Target, an MSMEG_0570 family protein from Gammaproteobacteria (possibly a single domain of it): MPVTKFAVKWPKGGTEICYSPSSVIKEYLEPGIAYTPEVFLHQCEKALKIASERVEAKYGFACSGAYEQLERIRLRCREFITFYADEHLSIIVEKFFTDELADRD

Starting design, an 85-residue minibinder: GSSPAEKASAALILSLISQLTALIEQIRKTKDGKIKKKLLKEVKRVFREALDEARANKSDSAQMRAIRQQMEELAIQILALNAAQ

Backbone model:
């Protein structure tokens, strides 16, 4: 299963490359859409849970990287929700990367 | 090395962290829910100030890395206190 990375533009500046063990994240996040921190967190929780379950079902072991990614997203989103409640903040996925090295060099 | 402005910024953040630690201690000792809520509002205001200042400080010094780690630990504590309300 291809690892899917996605570039996240956080409020107040800063871009982070995030990771999913499955392309299912593309079904939950659309590039260029402005998500509130609440909605972004909800979508990531759903997508990364499914991605983790698929890896575990196929390979018989947990994907710790997906859980770690979700916890970091959760912390960042909760910071914006709690400390910047008076602002209209947007989180944007800038693009997806597919680590499909079987494609052409 | 850090510029004079970056060093002053780090000192400001450390002062804000010290203020936050004292406020959190007060919240943990206070039984009055109205007072806790007021203190928590002040904690949020001060922590936001520290977040904004740390974001503006582009230094990657050992001091700033330690400060960012302290702030992450504080964020976890503050978020837990906020959820308990």
């Amino acid at each position: 299963m291809p690892v899917t990375k996605f570039a996240v533009k956080w409020p107040k500046g800063g871009t982070e490359i995030c990771y999913s063990p499955s392309s299912v994240i593309k079904e939950y996040l659309e590039p260029g859409i402005a998500y509130t921190p609440e909605v972004f967190l909800h979508q990531c929780e759903k997508a990364l849970k499914i991605a983790s379950e698929r890896v575990e079902a196929k390979y018989g072991f947990a994907c710790s990287g997906a859980y770690e990614q979700l916890e970091r997203i959760r912390l960042r989103c909760r910071e914006f929700i709690t400390f910047y409640a008076d602002e209209h903040l947007s989180i944007i996925v800038e693009k997806f990367f597919t680590d499909e090295l079987a494609d052409r060099d | 090395g850090s510029s004079p402005a970056e060093k002053a910024s780090a000192a400001l953040i450390l002062s804000l962290i010290s203020q936050l630690t004292a406020l959190i201690e007060q919240i943990r000792k206070t039984k009055d829910g109205k007072i806790k809520k007021k203190l928590l509002k002040e904690v949020k205001r001060v922590f936001r100030e520290a977040l904004d200042e740390a974001r503006a400080n582009k230094s990657d010094s050992a001091q700033m890395r330690a400060i960012r780690q302290q702030m992450e630990e504080l964020a976890i504590q503050i978020l837990a206190l906020n959820a308990a309300q």

The site comprises the target's helical residues R72, L75, R78, E79, F80, T82 and F83 and its loop residues K12, Y84, D86 and E87. The binder meets it with helix 2 (K44, F47, R48, L51, D52 and R55) and helix 3 (including E72, A75, I78 and L79). All structures and effects on binding are computed, reflecting a model's assessment of each predicted interface rather than any measurement.

Each design is made from the incumbent, the best design up to that point, and compared with it. Substitutions always refer to the binder.

## Design 1: F47N

F47N is predicted to weaken binding greatly. In the starting design, the binder's F47 on helix 2 packs against the target's F83, whereas with asparagine the model cannot place the binder with confidence. A small polar amide is probably a poor replacement for a nonpolar surface beside an aromatic ring. The starting design remains the incumbent.

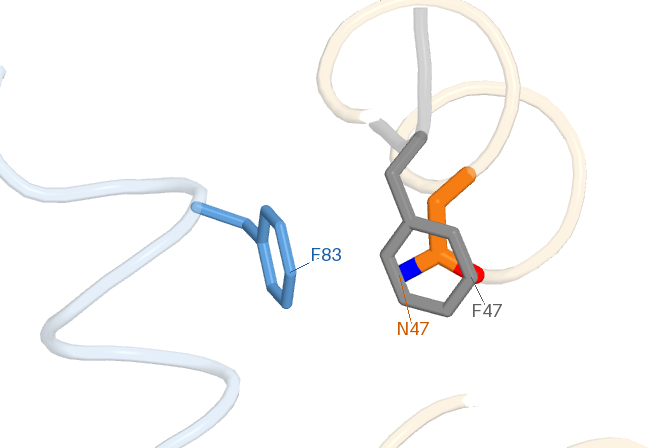
F47N beside the target's F83, with the old side chain in gray, the new one in orange and target residues in blue. Dashes in these pictures mark polar contacts in a single prediction; the text follows the consensus of the predictions, so the two can differ.

## Design 2: E72D

For E72D, the predicted effect is strongly negative. The binder's E72 on helix 3 rests against the target's L75, and the aspartate variant has no reliable docked arrangement. Aspartate keeps the charge but holds it closer to the backbone and is less favorable in helices. Either could matter, although the contacts do not explain so large an effect. E72 is retained.

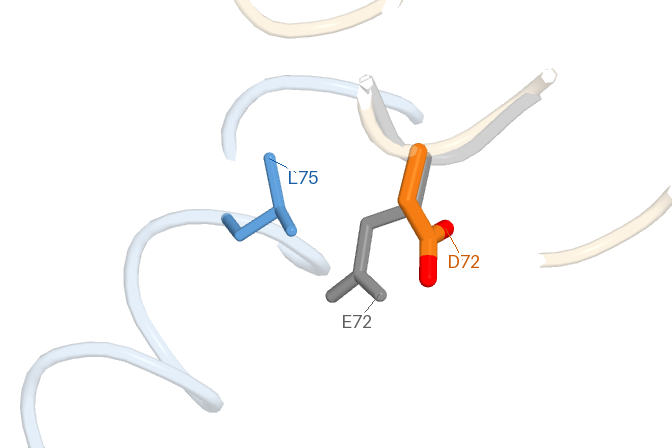
E72D near the target's L75, with the variant laid onto the earlier design's pose.

## Design 3: L79I

With L79I, the modelled interface improves. Leucine at this helix 3 position lies against the target's R78, T82 and F83. Isoleucine keeps those partners and also reaches the target's E79, while the binder's N82 comes into contact with the target's T82. The two side chains are equal in size and similarly hydrophobic, so the gain plausibly comes from shape, with branching nearer the backbone fitting this stretch of target helix better. This design becomes the incumbent.

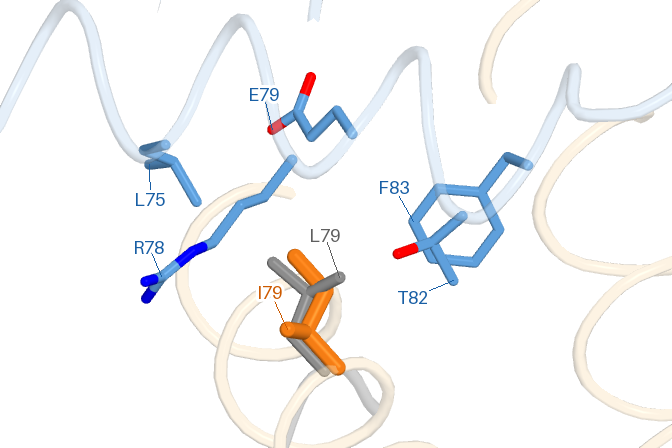
L79I among the target's L75, R78, E79, T82 and F83.

## Design 4: I78F

I78F leaves predicted binding essentially unchanged. The binder's I78 on helix 3 touches the target's F83, and phenylalanine extends that contact to the target's T82. However, the binder's R48 loses its hydrogen bond to the backbone of the target's F83, and the binder's A75 and N82 part from the target's E79 and T82, respectively. These losses may cancel what the larger ring adds. The substitution is not kept.

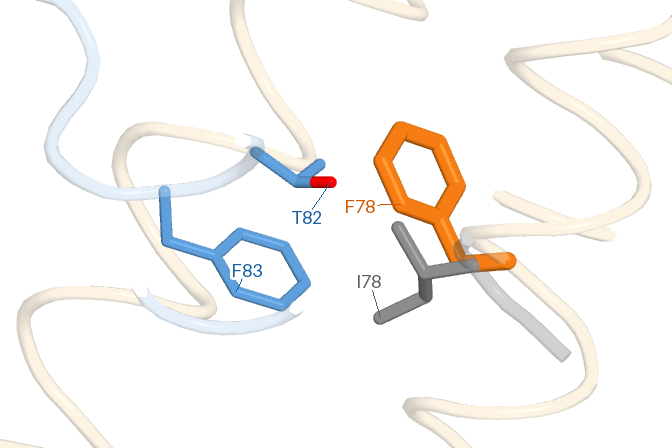
I78F beside the target's T82 and F83.

## Design 5: N82S

The predicted effect of N82S is neutral. The binder's N82 on helix 3 sits against the target's T82, which the shorter serine only grazes. This contact therefore seems to contribute little, suggesting that it was not the main source of the gain from L79I. The incumbent stands.

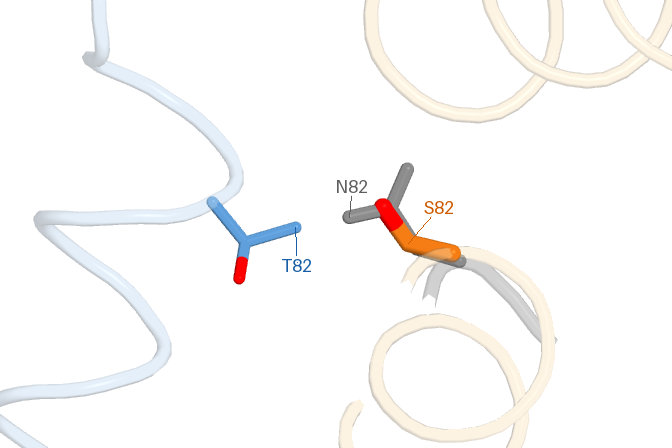
N82S next to the target's T82.

## Design 6: A75R

Under A75R, the modelled interface deteriorates sharply. The binder's A75 on helix 3 packs against the target's E79, and arginine yields no dependable model of the complex. Although arginine could in principle pair with that glutamate, a position where a methyl group already reaches the target probably has too little room for it. Alanine stays.

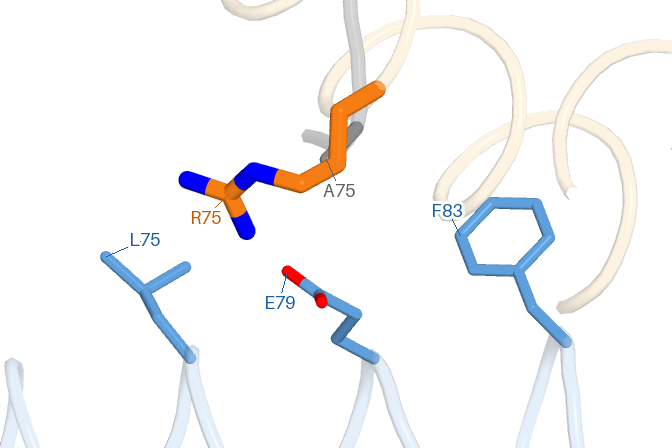
A75R with the target's L75, E79 and F83.

## Design 7: F47W

F47W is predicted to weaken binding substantially. The contact between the binder's F47 and the target's F83 gives way to an uncertain placement of the whole binder. Tryptophan is aromatic and largely nonpolar, but its rigid double ring may be too bulky here. Together with F47N, this suggests that both size and polarity are constrained. The incumbent is unchanged.

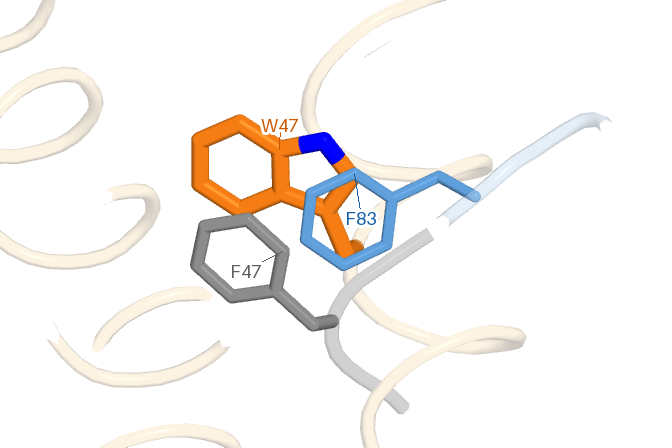
F47W beside the target's F83.

## Design 8: R48E

R48E has a large negative predicted effect. The binder's R48 on helix 2 forms salt bridges with the target's D86 and E87, lies against its Y84 and donates a hydrogen bond to the backbone of its F83. With glutamate, the model settles on no convincing pose. Reversing the charge presumably turns attraction to this acidic loop into repulsion. R48 is retained.

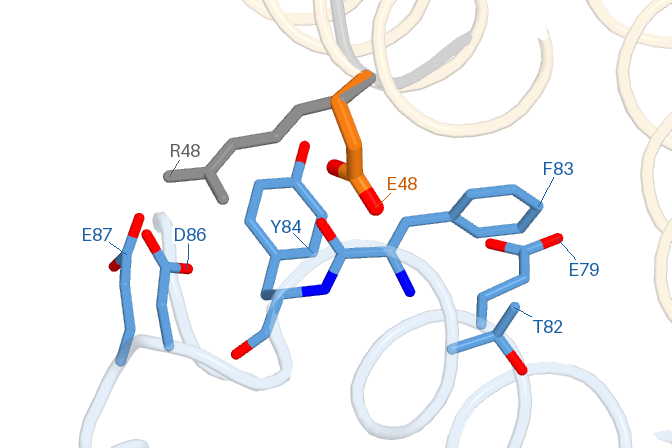
R48E, laid onto the earlier design's pose, with the target's E79, T82, F83, Y84, D86 and E87.

## Design 9: R48F

On introducing R48F, the modelled interface deteriorates severely. Arginine's salt bridges to the target's D86 and E87 cannot be made by phenylalanine, and no trustworthy complex emerges. The ring might in principle pack with the target's F83 and Y84, but it offers the acids nothing. Since this side chain is neutral, repulsion alone cannot account for the position's sensitivity. The design is set aside.

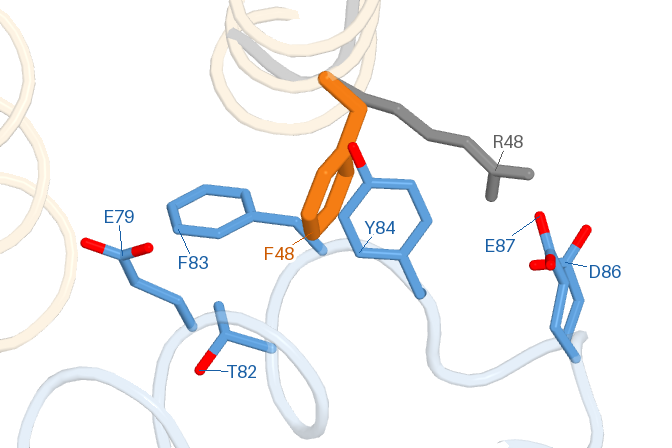
R48F, laid onto the earlier design's pose, with the target's E79, T82, F83, Y84, D86 and E87.

## Design 10: F47M

F47M is predicted to strengthen binding. Methionine packs against the target's F83 as phenylalanine did, and the binder's A75 now reaches that ring too. A slimmer, flexible, nonpolar side chain may let both binder helices settle more closely around it. This reading also fits the losses with polar asparagine and bulky tryptophan. The design, carrying F47M/L79I, becomes the incumbent.

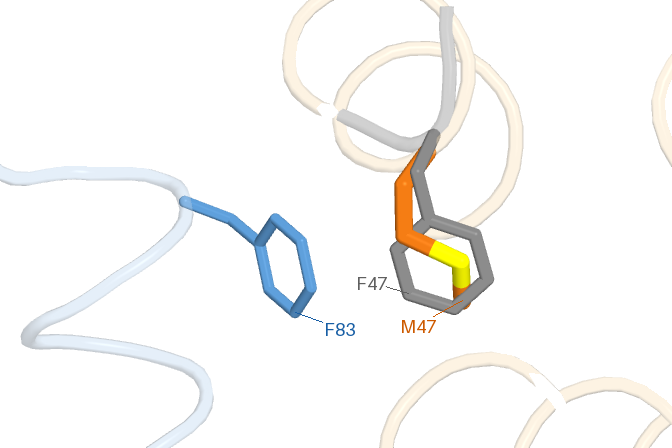
F47M beside the target's F83.

## Design 11: E72W

The predicted effect of E72W is negative. In the current incumbent, the binder's E72 forms a salt bridge with the target's R72 and touches its L75. Tryptophan gives up both and leans on the target's E79, which also gains a salt bridge with the binder's R55. The new contacts do not yield a net benefit, perhaps because a large ring is awkward among these charged residues. E72 stays.

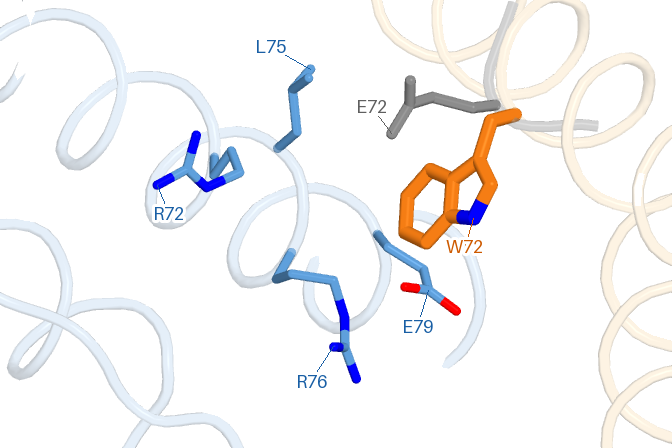
E72W with the target's R72, L75, R76 and E79.

## Design 12: R48I

R48I is predicted to weaken binding considerably. Isoleucine preserves the packing that arginine makes in the incumbent against the target's F83 and Y84, but the salt bridges to its D86 and E87 disappear. The binder's K44 also loses touch with the target's T82. Because the aromatic contacts survive, this design points to charge pairing as a major part of arginine's contribution. It is not carried forward.

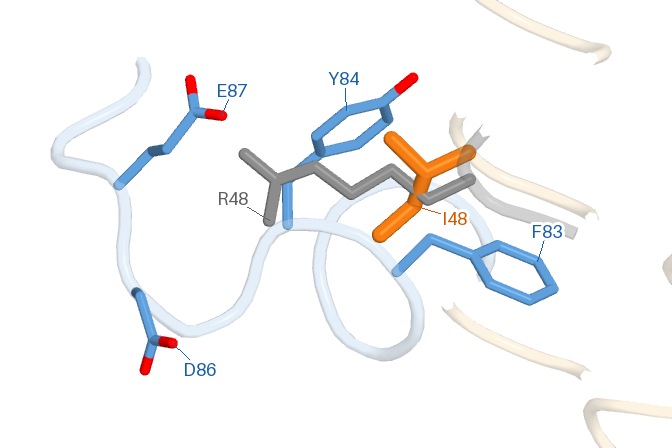
R48I with the target's F83, Y84, D86 and E87.

## Design 13: R55V

With R55V, the modelled interface deteriorates markedly. The binder's R55 on helix 2 lies along the target's K12 and hydrogen bonds to its Y84. Valine cannot make that bond and scarcely reaches the lysine. The binder also shifts, with its I79 leaving the target's F83 and its N82 leaving the target's T82. Arginine's length and polar tip thus appear to help position the whole binder, and R55 is kept.

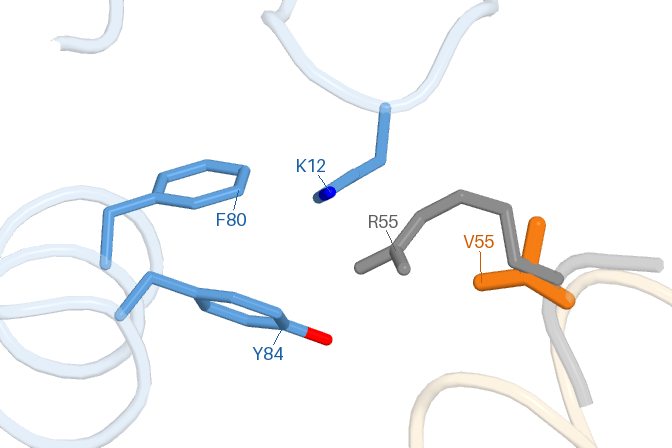
R55V with the target's K12, F80 and Y84.

## Design 14: E72S

E72S makes no appreciable difference to predicted binding. Serine drops the glutamate's salt bridge with the target's R72 and only brushes the target's L75, so neither contact seems essential. The E72W loss is therefore more plausibly due to bulk than to the missing charge. Shortening alone also cannot readily explain E72D, which was made in the starting design and remains unexplained. The incumbent holds.

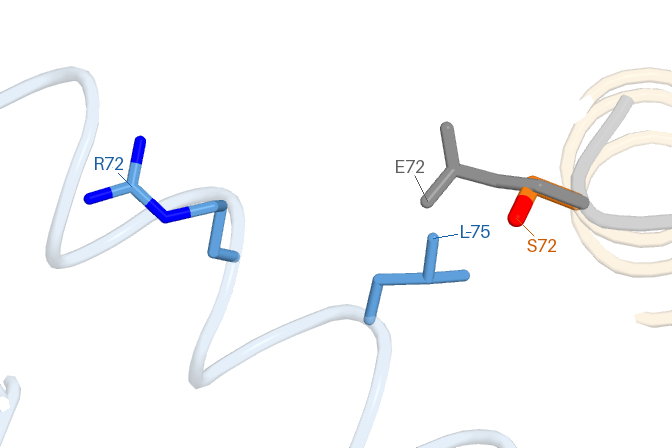
E72S near the target's R72 and L75.

## Design 15: D52A

D52A is predicted to weaken binding. The binder's D52 on helix 2 both touches and hydrogen bonds to the target's Y84, whereas alanine keeps no consistent contact with the target. A carboxylate is a good acceptor for a tyrosine hydroxyl, and losing that partnership is the likely cost. D52 is retained.

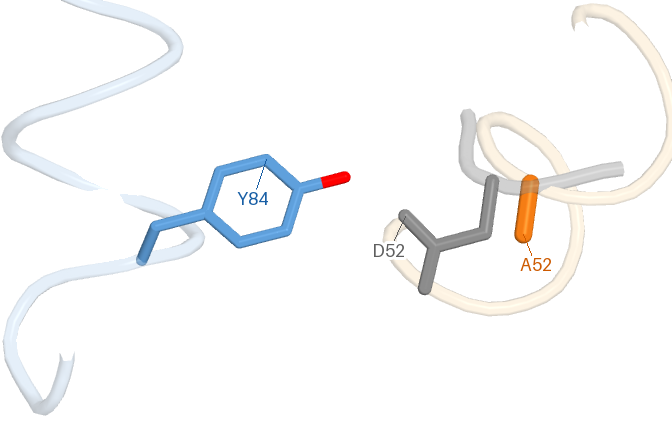
D52A beside the target's Y84.

## Design 16: R48Y

For R48Y, the predicted effect is heavily negative. Tyrosine maintains contact with the target's Y84 and hydrogen bonds to its E87, but arginine's salt bridges and its packing against the target's F83 are lost, and the binder moves. A neutral hydroxyl apparently cannot replace a positive group shared between the target's D86 and E87. The incumbent is unchanged.

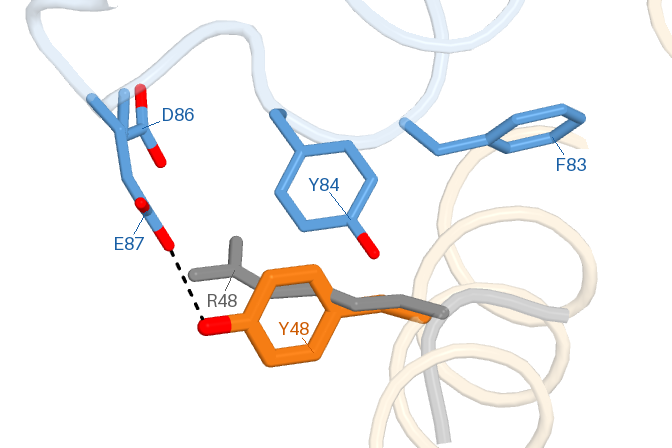
R48Y with the target's F83, Y84, D86 and E87.

## Final design and preferences of the site

The best design overall is F47M/L79I: GSSPAEKASAALILSLISQLTALIEQIRKTKDGKIKKKLLKEVKRVMREALDEARANKSDSAQMRAIRQQMEELAIQIIALNAAQ

Its interface is modelled with confidence, and it is predicted to bind much better than the starting design.

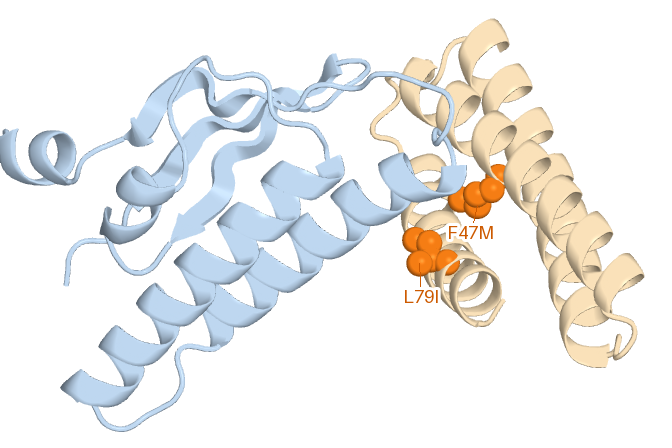
The whole final complex, with the target in pale blue, the binder in pale orange and the side chains of F47M/L79I as orange spheres.

The predictions favor a closely fitted, largely nonpolar surface around the target's F83, which is contacted by the binder's K44, M47, R48, L51, A75, I78 and I79. Binder position 47 does best with flexible methionine, position 79 prefers isoleucine to leucine, and position 75 prefers small alanine to arginine. Phenylalanine is tolerated at 78 without benefit. The binder's K44 and L51 were not varied, so their importance is untested.

Beside this patch, the predictions favor polar partners for the target's loop residues. The binder's R48 supplies a long, positive side chain for the target's D86 and E87, and every replacement tried carries a large predicted penalty. The binder's D52 and R55 supply hydrogen bonds to the target's Y84. Binder positions 72 and 82 appear less important, as each accepts serine.

The changes to avoid, according to these predictions, are acidic or neutral residues at binder position 48, truncation at 52 or 55, a small polar or oversized side chain at 47, a long one at 75, and aspartate or tryptophan at 72.